# Side-chain changes in a minibinder against a bacterial transposase

The target is a bacterial transposase, or possibly one domain of it.

Target sequence: MINGHAPKRFYLYAKPVDFRKGHQGLSVIVQEITKIDLFSGAAFIFRPKNAHAVKILTWDSSGLVLVHKKIEDRSFRWPPINDGVMSLSPVQFSALVEGIDWRKVHTARRTRKPKIIA

Starting minibinder sequence: MSYIVVEHMDPKGRQSPYIQSNNPRVPESILKKYGVSKKQVKIKKINGYYRMYVPKEVIEKIMEEE

All structures and all effects on binding described here come from computation, and none has been measured.

## Step 1: Q15L

Q15L is predicted to be beneficial relative to the starting design, and the variant becomes the reference.

The starting design cannot be placed on the target with confidence, so there are no reliable contacts for its Gln15, in the binder's second strand. With leucine there, the binder has a modelled position in which Leu15 just grazes His23, in a helix of the target. So light a touch does not explain the gain. Leucine is more hydrophobic than glutamine and may help the binder's own strands to pack, but that is a conjecture.

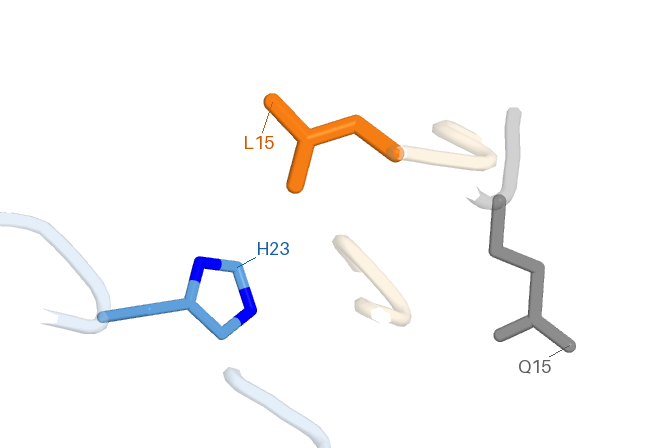
Q15L beside target His23, with the old binder laid onto the new pose, the old side chain in gray, the new one in orange and target residues in blue. In every panel, a dashed line is a polar contact in that particular model; a bond that most other predictions lack is treated as absent in the text.

## Step 2: P11K/E66M

Together, P11K and E66M are predicted to be beneficial. Both join Leu15 in the new reference.

In a binder loop, Pro11 only brushes target Ser62. Lys11 reaches further, lying against target Trp59 and Ser62 and forming a hydrogen bond to the backbone of Ser61. Lysine suits such a spot because its hydrocarbon stem can rest on an aromatic ring while its tip remains available for polar contacts.

At the binder's C-terminus, Glu66 rests on target His68, and Met66 extends that contact to Lys69 and Lys70. Target His68 also gains packing from binder Val5 and a hydrogen bond from binder Glu7. Either change could account for the improvement, and this step cannot divide the credit.

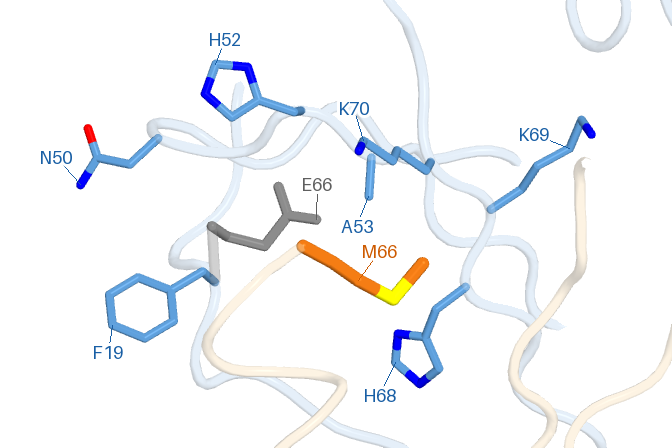
E66M with target His68, Lys69, Lys70 and nearby residues, including Asn50.

## Step 3: V6W/L15N

The prediction for V6W/L15N is strongly deleterious, and neither change is kept.

In the reference, binder Val6 sits in the first strand against target Val67, while binder Leu15 skims target His23. The variant has no dependable placement on the target. Tryptophan may be too bulky for a site where two valines meet, and asparagine removes the leucine that helped in step 1. Either or both could be responsible.

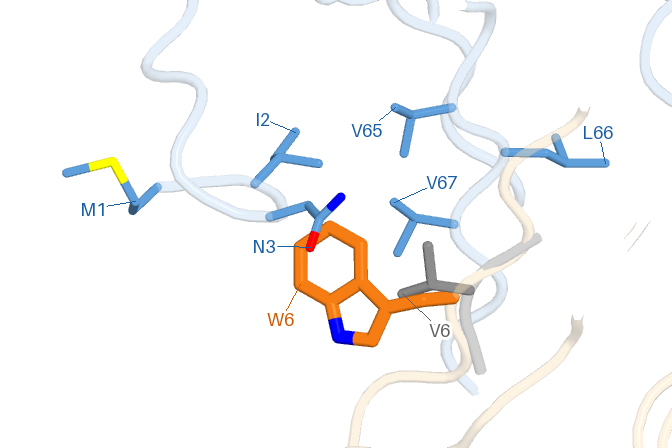
V6W near target Val65, Leu66, Val67 and the target's N-terminal residues.

## Step 4: D10Y

On its own, D10Y is predicted to be strongly deleterious, so Asp10 stays.

Binder Asp10, at the end of the first strand, makes only glancing contact with target Ser62 and Gly63. Tyr10 presses more fully against Ser62, but the binder as a whole shifts on the target. A plausible reading is that the ring cannot be accommodated beside this target loop without disturbing the rest of the interface. A residue that makes little contact is not necessarily a good place to add bulk.

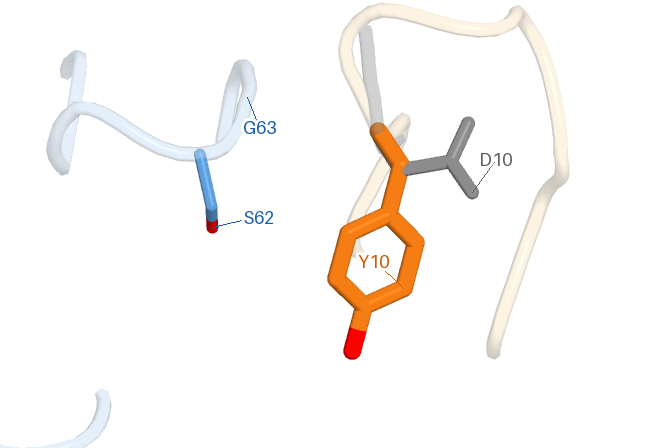
D10Y next to target Ser62 and Gly63.

## Step 5: E7M

E7M has a deleterious predicted effect and is dropped.

Binder Glu7, in the first strand, uses its backbone to hydrogen-bond with target His23 and with the backbone of target Leu66. Its side chain hydrogen-bonds to target His68. Met7 preserves the backbone interactions but has no carboxylate to offer the histidine, and that bond disappears. New packing between binder Tyr18 and target Asn3 does not make up the difference. The comparison suggests that the polar side chain matters here, beyond the strand that carries it.

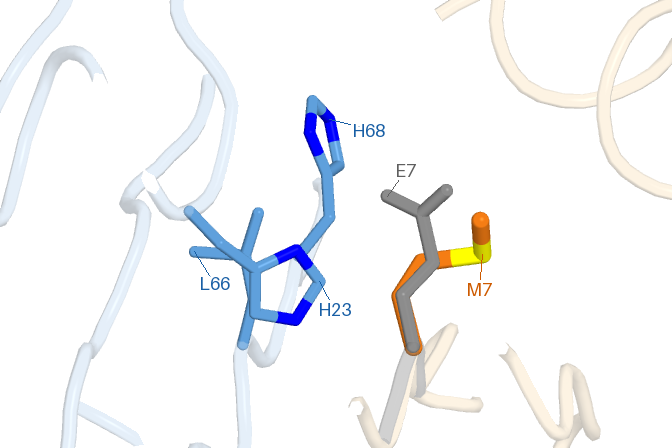
E7M with target His23, Leu66 and His68.

## Step 6: M66V

Shortening the last residue with M66V is predicted to be deleterious, and the reference is unchanged.

Binder Met66 lies across target His68, Lys69 and Lys70. Val66 gives up this packing and is left with a hydrogen bond from its backbone to target Asn50. Both side chains are hydrophobic, so that property alone appears insufficient. The short, branched valine probably lacks the reach to cover the same surface.

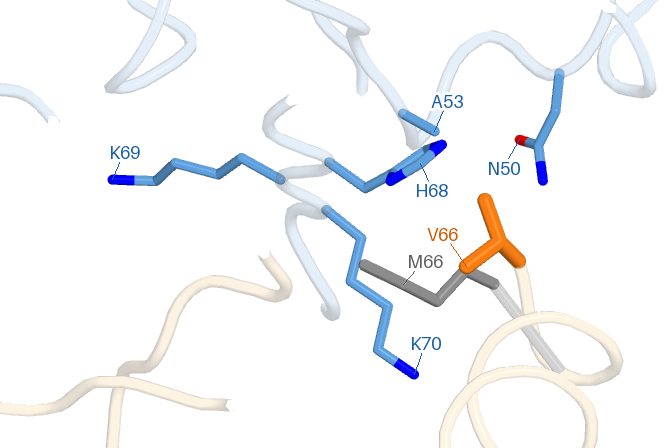
M66V among target Asn50, Ala53, His68, Lys69 and Lys70.

## Step 7: M63L

M63L is predicted to be beneficial. The reference now carries Lys11, Leu15, Leu63 and Met66.

Position 63 lies in the binder's second helix, and both methionine and leucine sit against target His68. Since the partner is the same, the contacts do not show why leucine does better. It favors helices and has fewer rotatable bonds than methionine, so it may present a similar hydrophobic surface with less loss of freedom on binding.

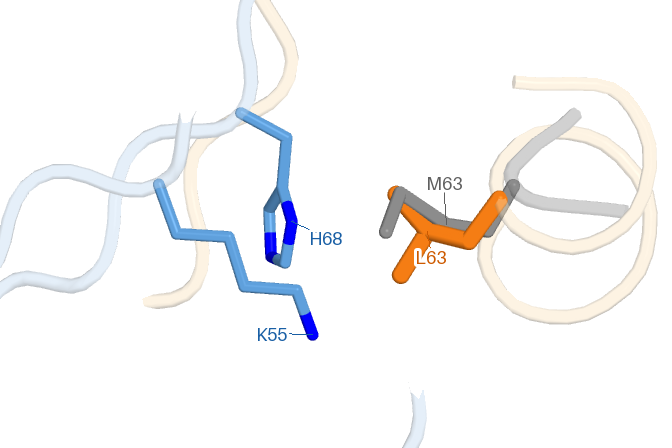
M63L near target Lys55 and His68.

## Step 8: H8L/M9L

The paired changes H8L/M9L are computed to be deleterious and are not carried forward.

Both positions belong to the binder's first strand. His8 hydrogen-bonds to target Ser62, whereas Leu8 can only nestle against Ser62 and Gly63. Leu9 behaves much like Met9, keeping the packing against target His23 and the backbone pairing with target Leu64. Nearby, binder Lys11 loses its contact with Ser62.

The visible losses center on the target's Ser62 loop, which may prefer a polar partner at binder position 8. Neither change is made alone, however, so a cost from Leu9 cannot be excluded.

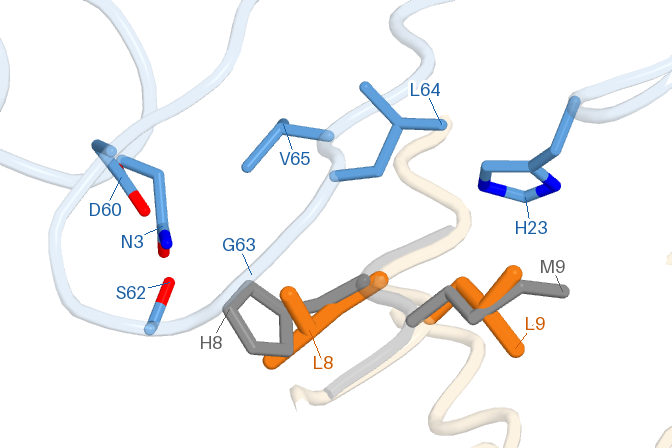
H8L/M9L with target His23 and the stretch around Ser62, Gly63 and Leu64.

## Step 9: R51A

For R51A the predicted effect is deleterious, and the reference keeps its arginine.

From the binder's fourth strand, Arg51 reaches out to hydrogen-bond with target Asn3. Alanine is short and has no side-chain donor, and Ala51 makes no lasting contact with the target. Elsewhere, binder Glu7 gains packing against target His68 and binder Gln20 bonds to the backbone of target Met1, without offsetting the loss. The link to Asn3 therefore seems useful, although arginine could also be supporting the binder's own fold.

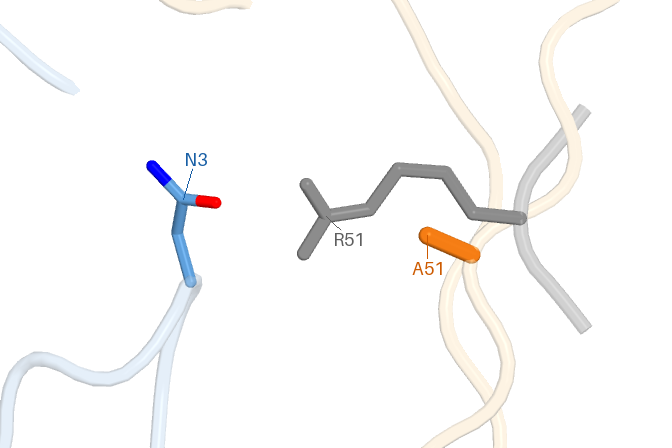
R51A opposite target Asn3.

## Step 10: M66E

M66E, which restores the starting residue, is predicted to be strongly deleterious. Met66 remains.

In the current reference, binder Met66 rests against target His68 and Lys70. Glu66 retains only a faint contact with Lys70. A carboxylate might seem a natural partner for nearby lysines, but no salt bridge appears in the model, and nonpolar packing seems to be worth more here. This reversal isolates one of the changes from step 2 and supports a real contribution from Met66, while leaving that of Lys11 unresolved.

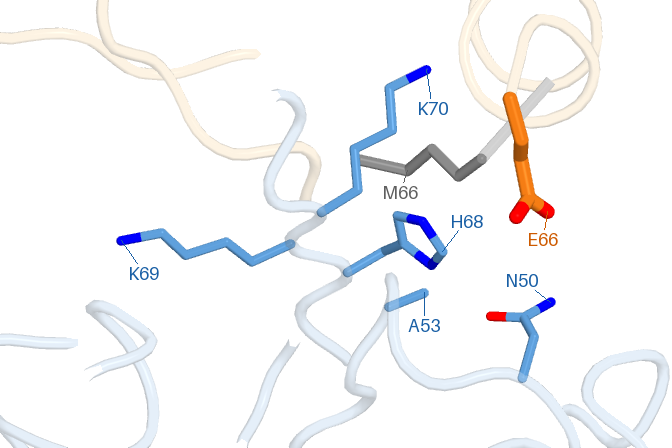
M66E with target His68, Lys69 and Lys70, along with Asn50 and Ala53.

## Step 11: M66S

A strongly deleterious effect is also predicted for M66S, which is discarded.

Binder Ser66 only grazes target Asn50 and Lys70, in place of methionine's packing against His68 and Lys70. Binder His8 gains some packing against target Ser62, but not enough to compensate. Because serine is uncharged, the glutamate result is unlikely to reflect charge alone. Valine, glutamate and serine all fail to cover the surface that methionine covers.

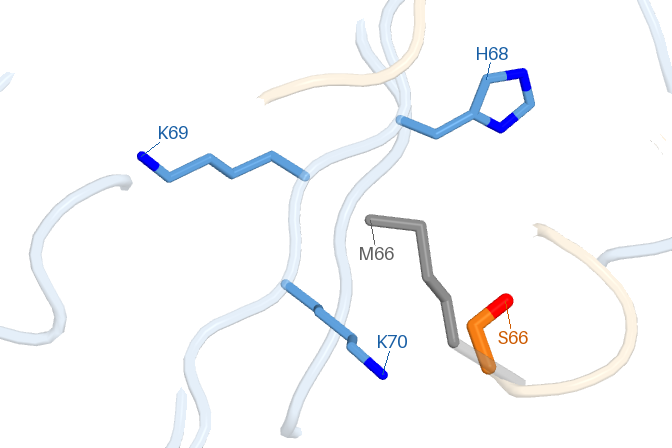
M66S beside target His68, Lys69 and Lys70.

## Step 12: M66Y

M66Y is predicted to be roughly neutral, so the reference stays with methionine.

Binder Tyr66 keeps the contacts with target His68 and Lys70 and also lies against Lys69, while binder His8 again gains packing against target Ser62. An aromatic ring can sit against a histidine or the hydrocarbon stem of a lysine, much as methionine can. The site thus appears to accept different shapes, provided they are large and mostly nonpolar. The additional contacts bring no clear advantage.

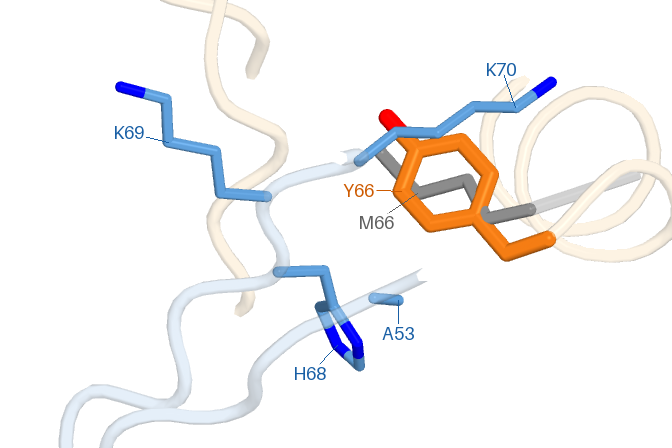
M66Y with target Ala53, His68, Lys69 and Lys70.

## Step 13: S2Q/D10Q

Combining S2Q and D10Q is predicted to be strongly deleterious, and both are set aside.

Binder Ser2, in the loop before the first strand, hydrogen-bonds to target Lys69. Binder Asp10 lightly touches target Ser62 and Gly63. With glutamine at both positions, the model no longer settles on a reliable arrangement. Glutamine can form hydrogen bonds, but its greater length may misplace the polar group at position 2. At position 10, it shares with tyrosine a larger size and the loss of aspartate's charge. The separate effects are unknown.

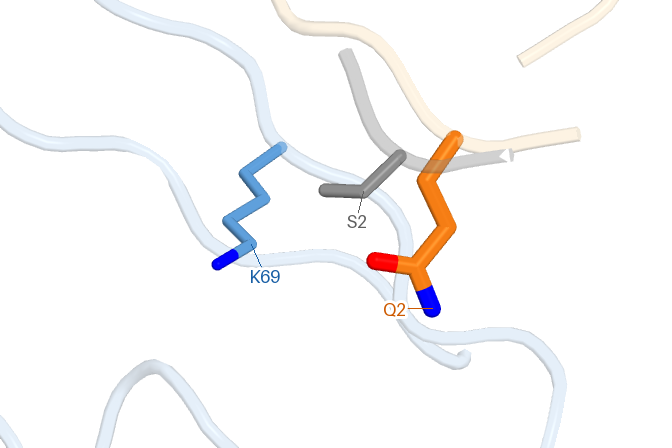
S2Q next to target Lys69.

## Step 14: V6A

Trimming the side chain with V6A is deleterious in the prediction, so Val6 is retained.

Binder Ala6 still contacts target Val67, as Val6 does, so the loss is not one of partners. Alanine offers less hydrophobic surface and is less inclined to form a β-strand, and either difference could matter. Together with step 3, this hints at a preference for a medium-sized side chain, though the tryptophan there comes with a second change.

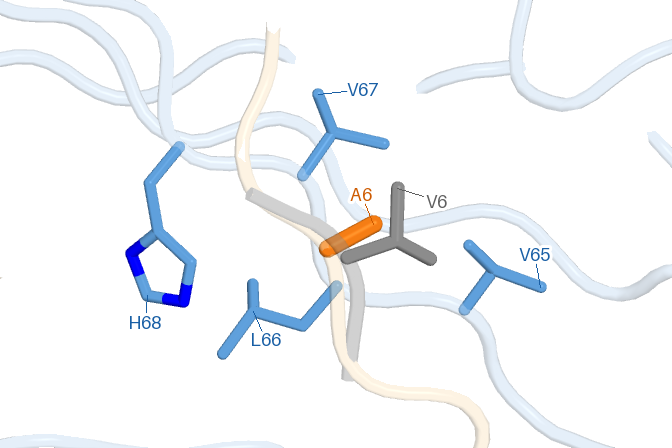
V6A along target Val65, Leu66, Val67 and His68.

## Step 15: E7F/R51F

E7F/R51F is expected to be strongly deleterious and is not adopted.

In the reference, the side chain of binder Glu7 hydrogen-bonds to target His68, and that of binder Arg51 to target Asn3. Phenylalanine can replace neither bond, and the variant's position on the target becomes uncertain. This agrees with steps 5 and 9, where removing either polar side chain carries a predicted cost. The bulk of the rings may add to the problem, but the shares cannot be separated.

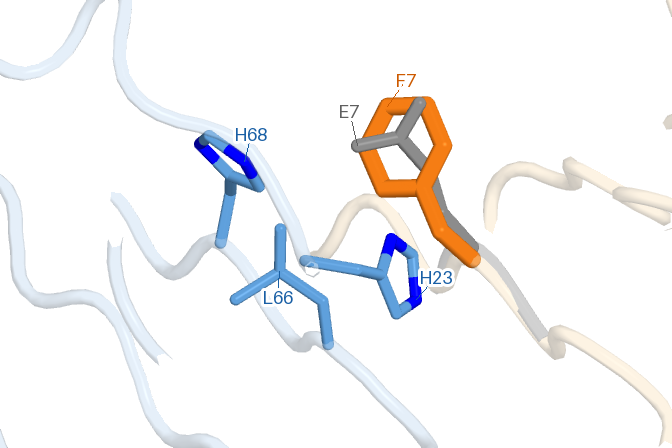
E7F near target His23, Leu66 and His68.

## Step 16: M9R

The model rates M9R as deleterious, and methionine stays at position 9.

Like Met9, binder Arg9 lies against target His23 and pairs with the backbone of target Leu64. It also adds a hydrogen bond to His23, so the contacts alone do not account for the decline. One possibility is that partly removing water from the charged group costs more than the new bond returns.

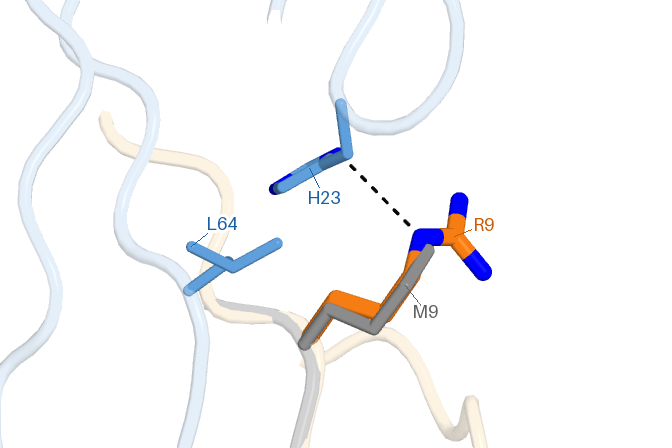
M9R with target His23 and Leu64.

## Step 17: E7R/K11R

With E7R/K11R, the predicted effect is strongly deleterious, and the reference stands.

Binder Arg7 keeps its backbone bonds to target His23 and Leu66, but loses the side-chain bond to His68 and brings a positive charge close to target Lys55. Binder Arg11 preserves lysine's contacts with target Trp59 and the Ser61 backbone, while losing the one with Ser62. Binder Val5 also stops packing against target His68, and binder His8 gains a hydrogen bond to target Asp60.

Charge reversal at position 7 is the likelier cause, given the expected repulsion and the result of step 5, but Arg11 may contribute as well.

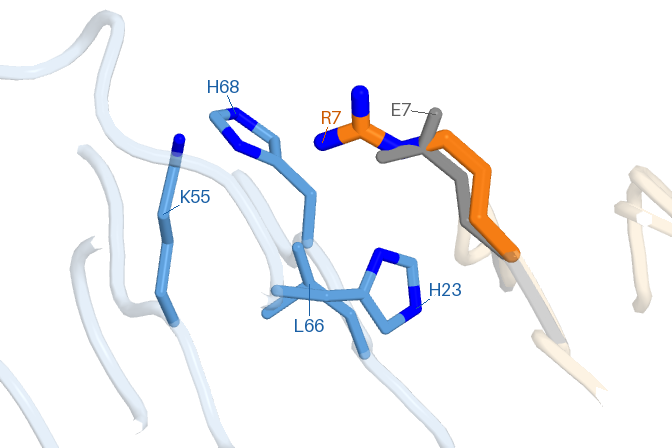
E7R among target His23, Lys55, Leu66 and His68.

## What the predictions favor against this target

The best design overall is the reference from step 7, carrying P11K, Q15L, M63L and E66M. It is predicted to be far better than the starting design, and its interface is modelled with confidence.

Final sequence: MSYIVVEHMDKKGRLSPYIQSNNPRVPESILKKYGVSKKQVKIKKINGYYRMYVPKEVIEKILEEM

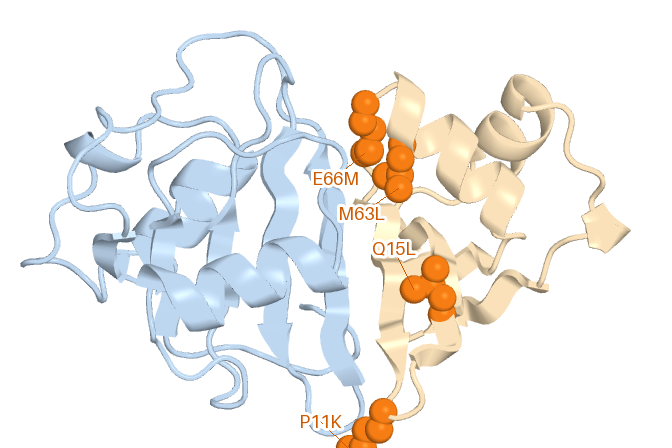
The whole final complex, with the target in pale blue, the binder in pale orange and the side chains that differ from the start as orange spheres.

The predictions favor a binder whose first strand pairs with the target's strand, through backbone hydrogen bonds from binder Val5, Glu7 and Met9 to target His68, Leu66 and Leu64. Along it, binder Ile4 and Val6 cover target Val67, with Ile4 also reaching Lys69. Valine is preferred to alanine at position 6, and methionine to arginine at position 9, against target His23.

Target His68 is a focus for side-chain contacts. The preferred arrangement gives it a hydrogen bond from binder Glu7 and nonpolar packing from Val5, Leu63 and a large residue at position 66, where methionine and tyrosine perform similarly.

Polar groups serve the edges: binder Arg51 bonds to target Asn3, Ser2 to Lys69, His8 to Ser62, and Lys11 to the Ser61 backbone while resting on Trp59. Of these, only Arg51 is tested alone. Leucine is favored over glutamine at binder position 15, although it makes no substantial target contact.

The predictions argue against small or acidic residues at binder position 66, a bulky ring at position 10, and removal of the polar side chains at positions 7 and 51. Paired changes also suggest, less firmly, avoiding tryptophan at position 6 and a positive charge at position 7, close to target Lys55.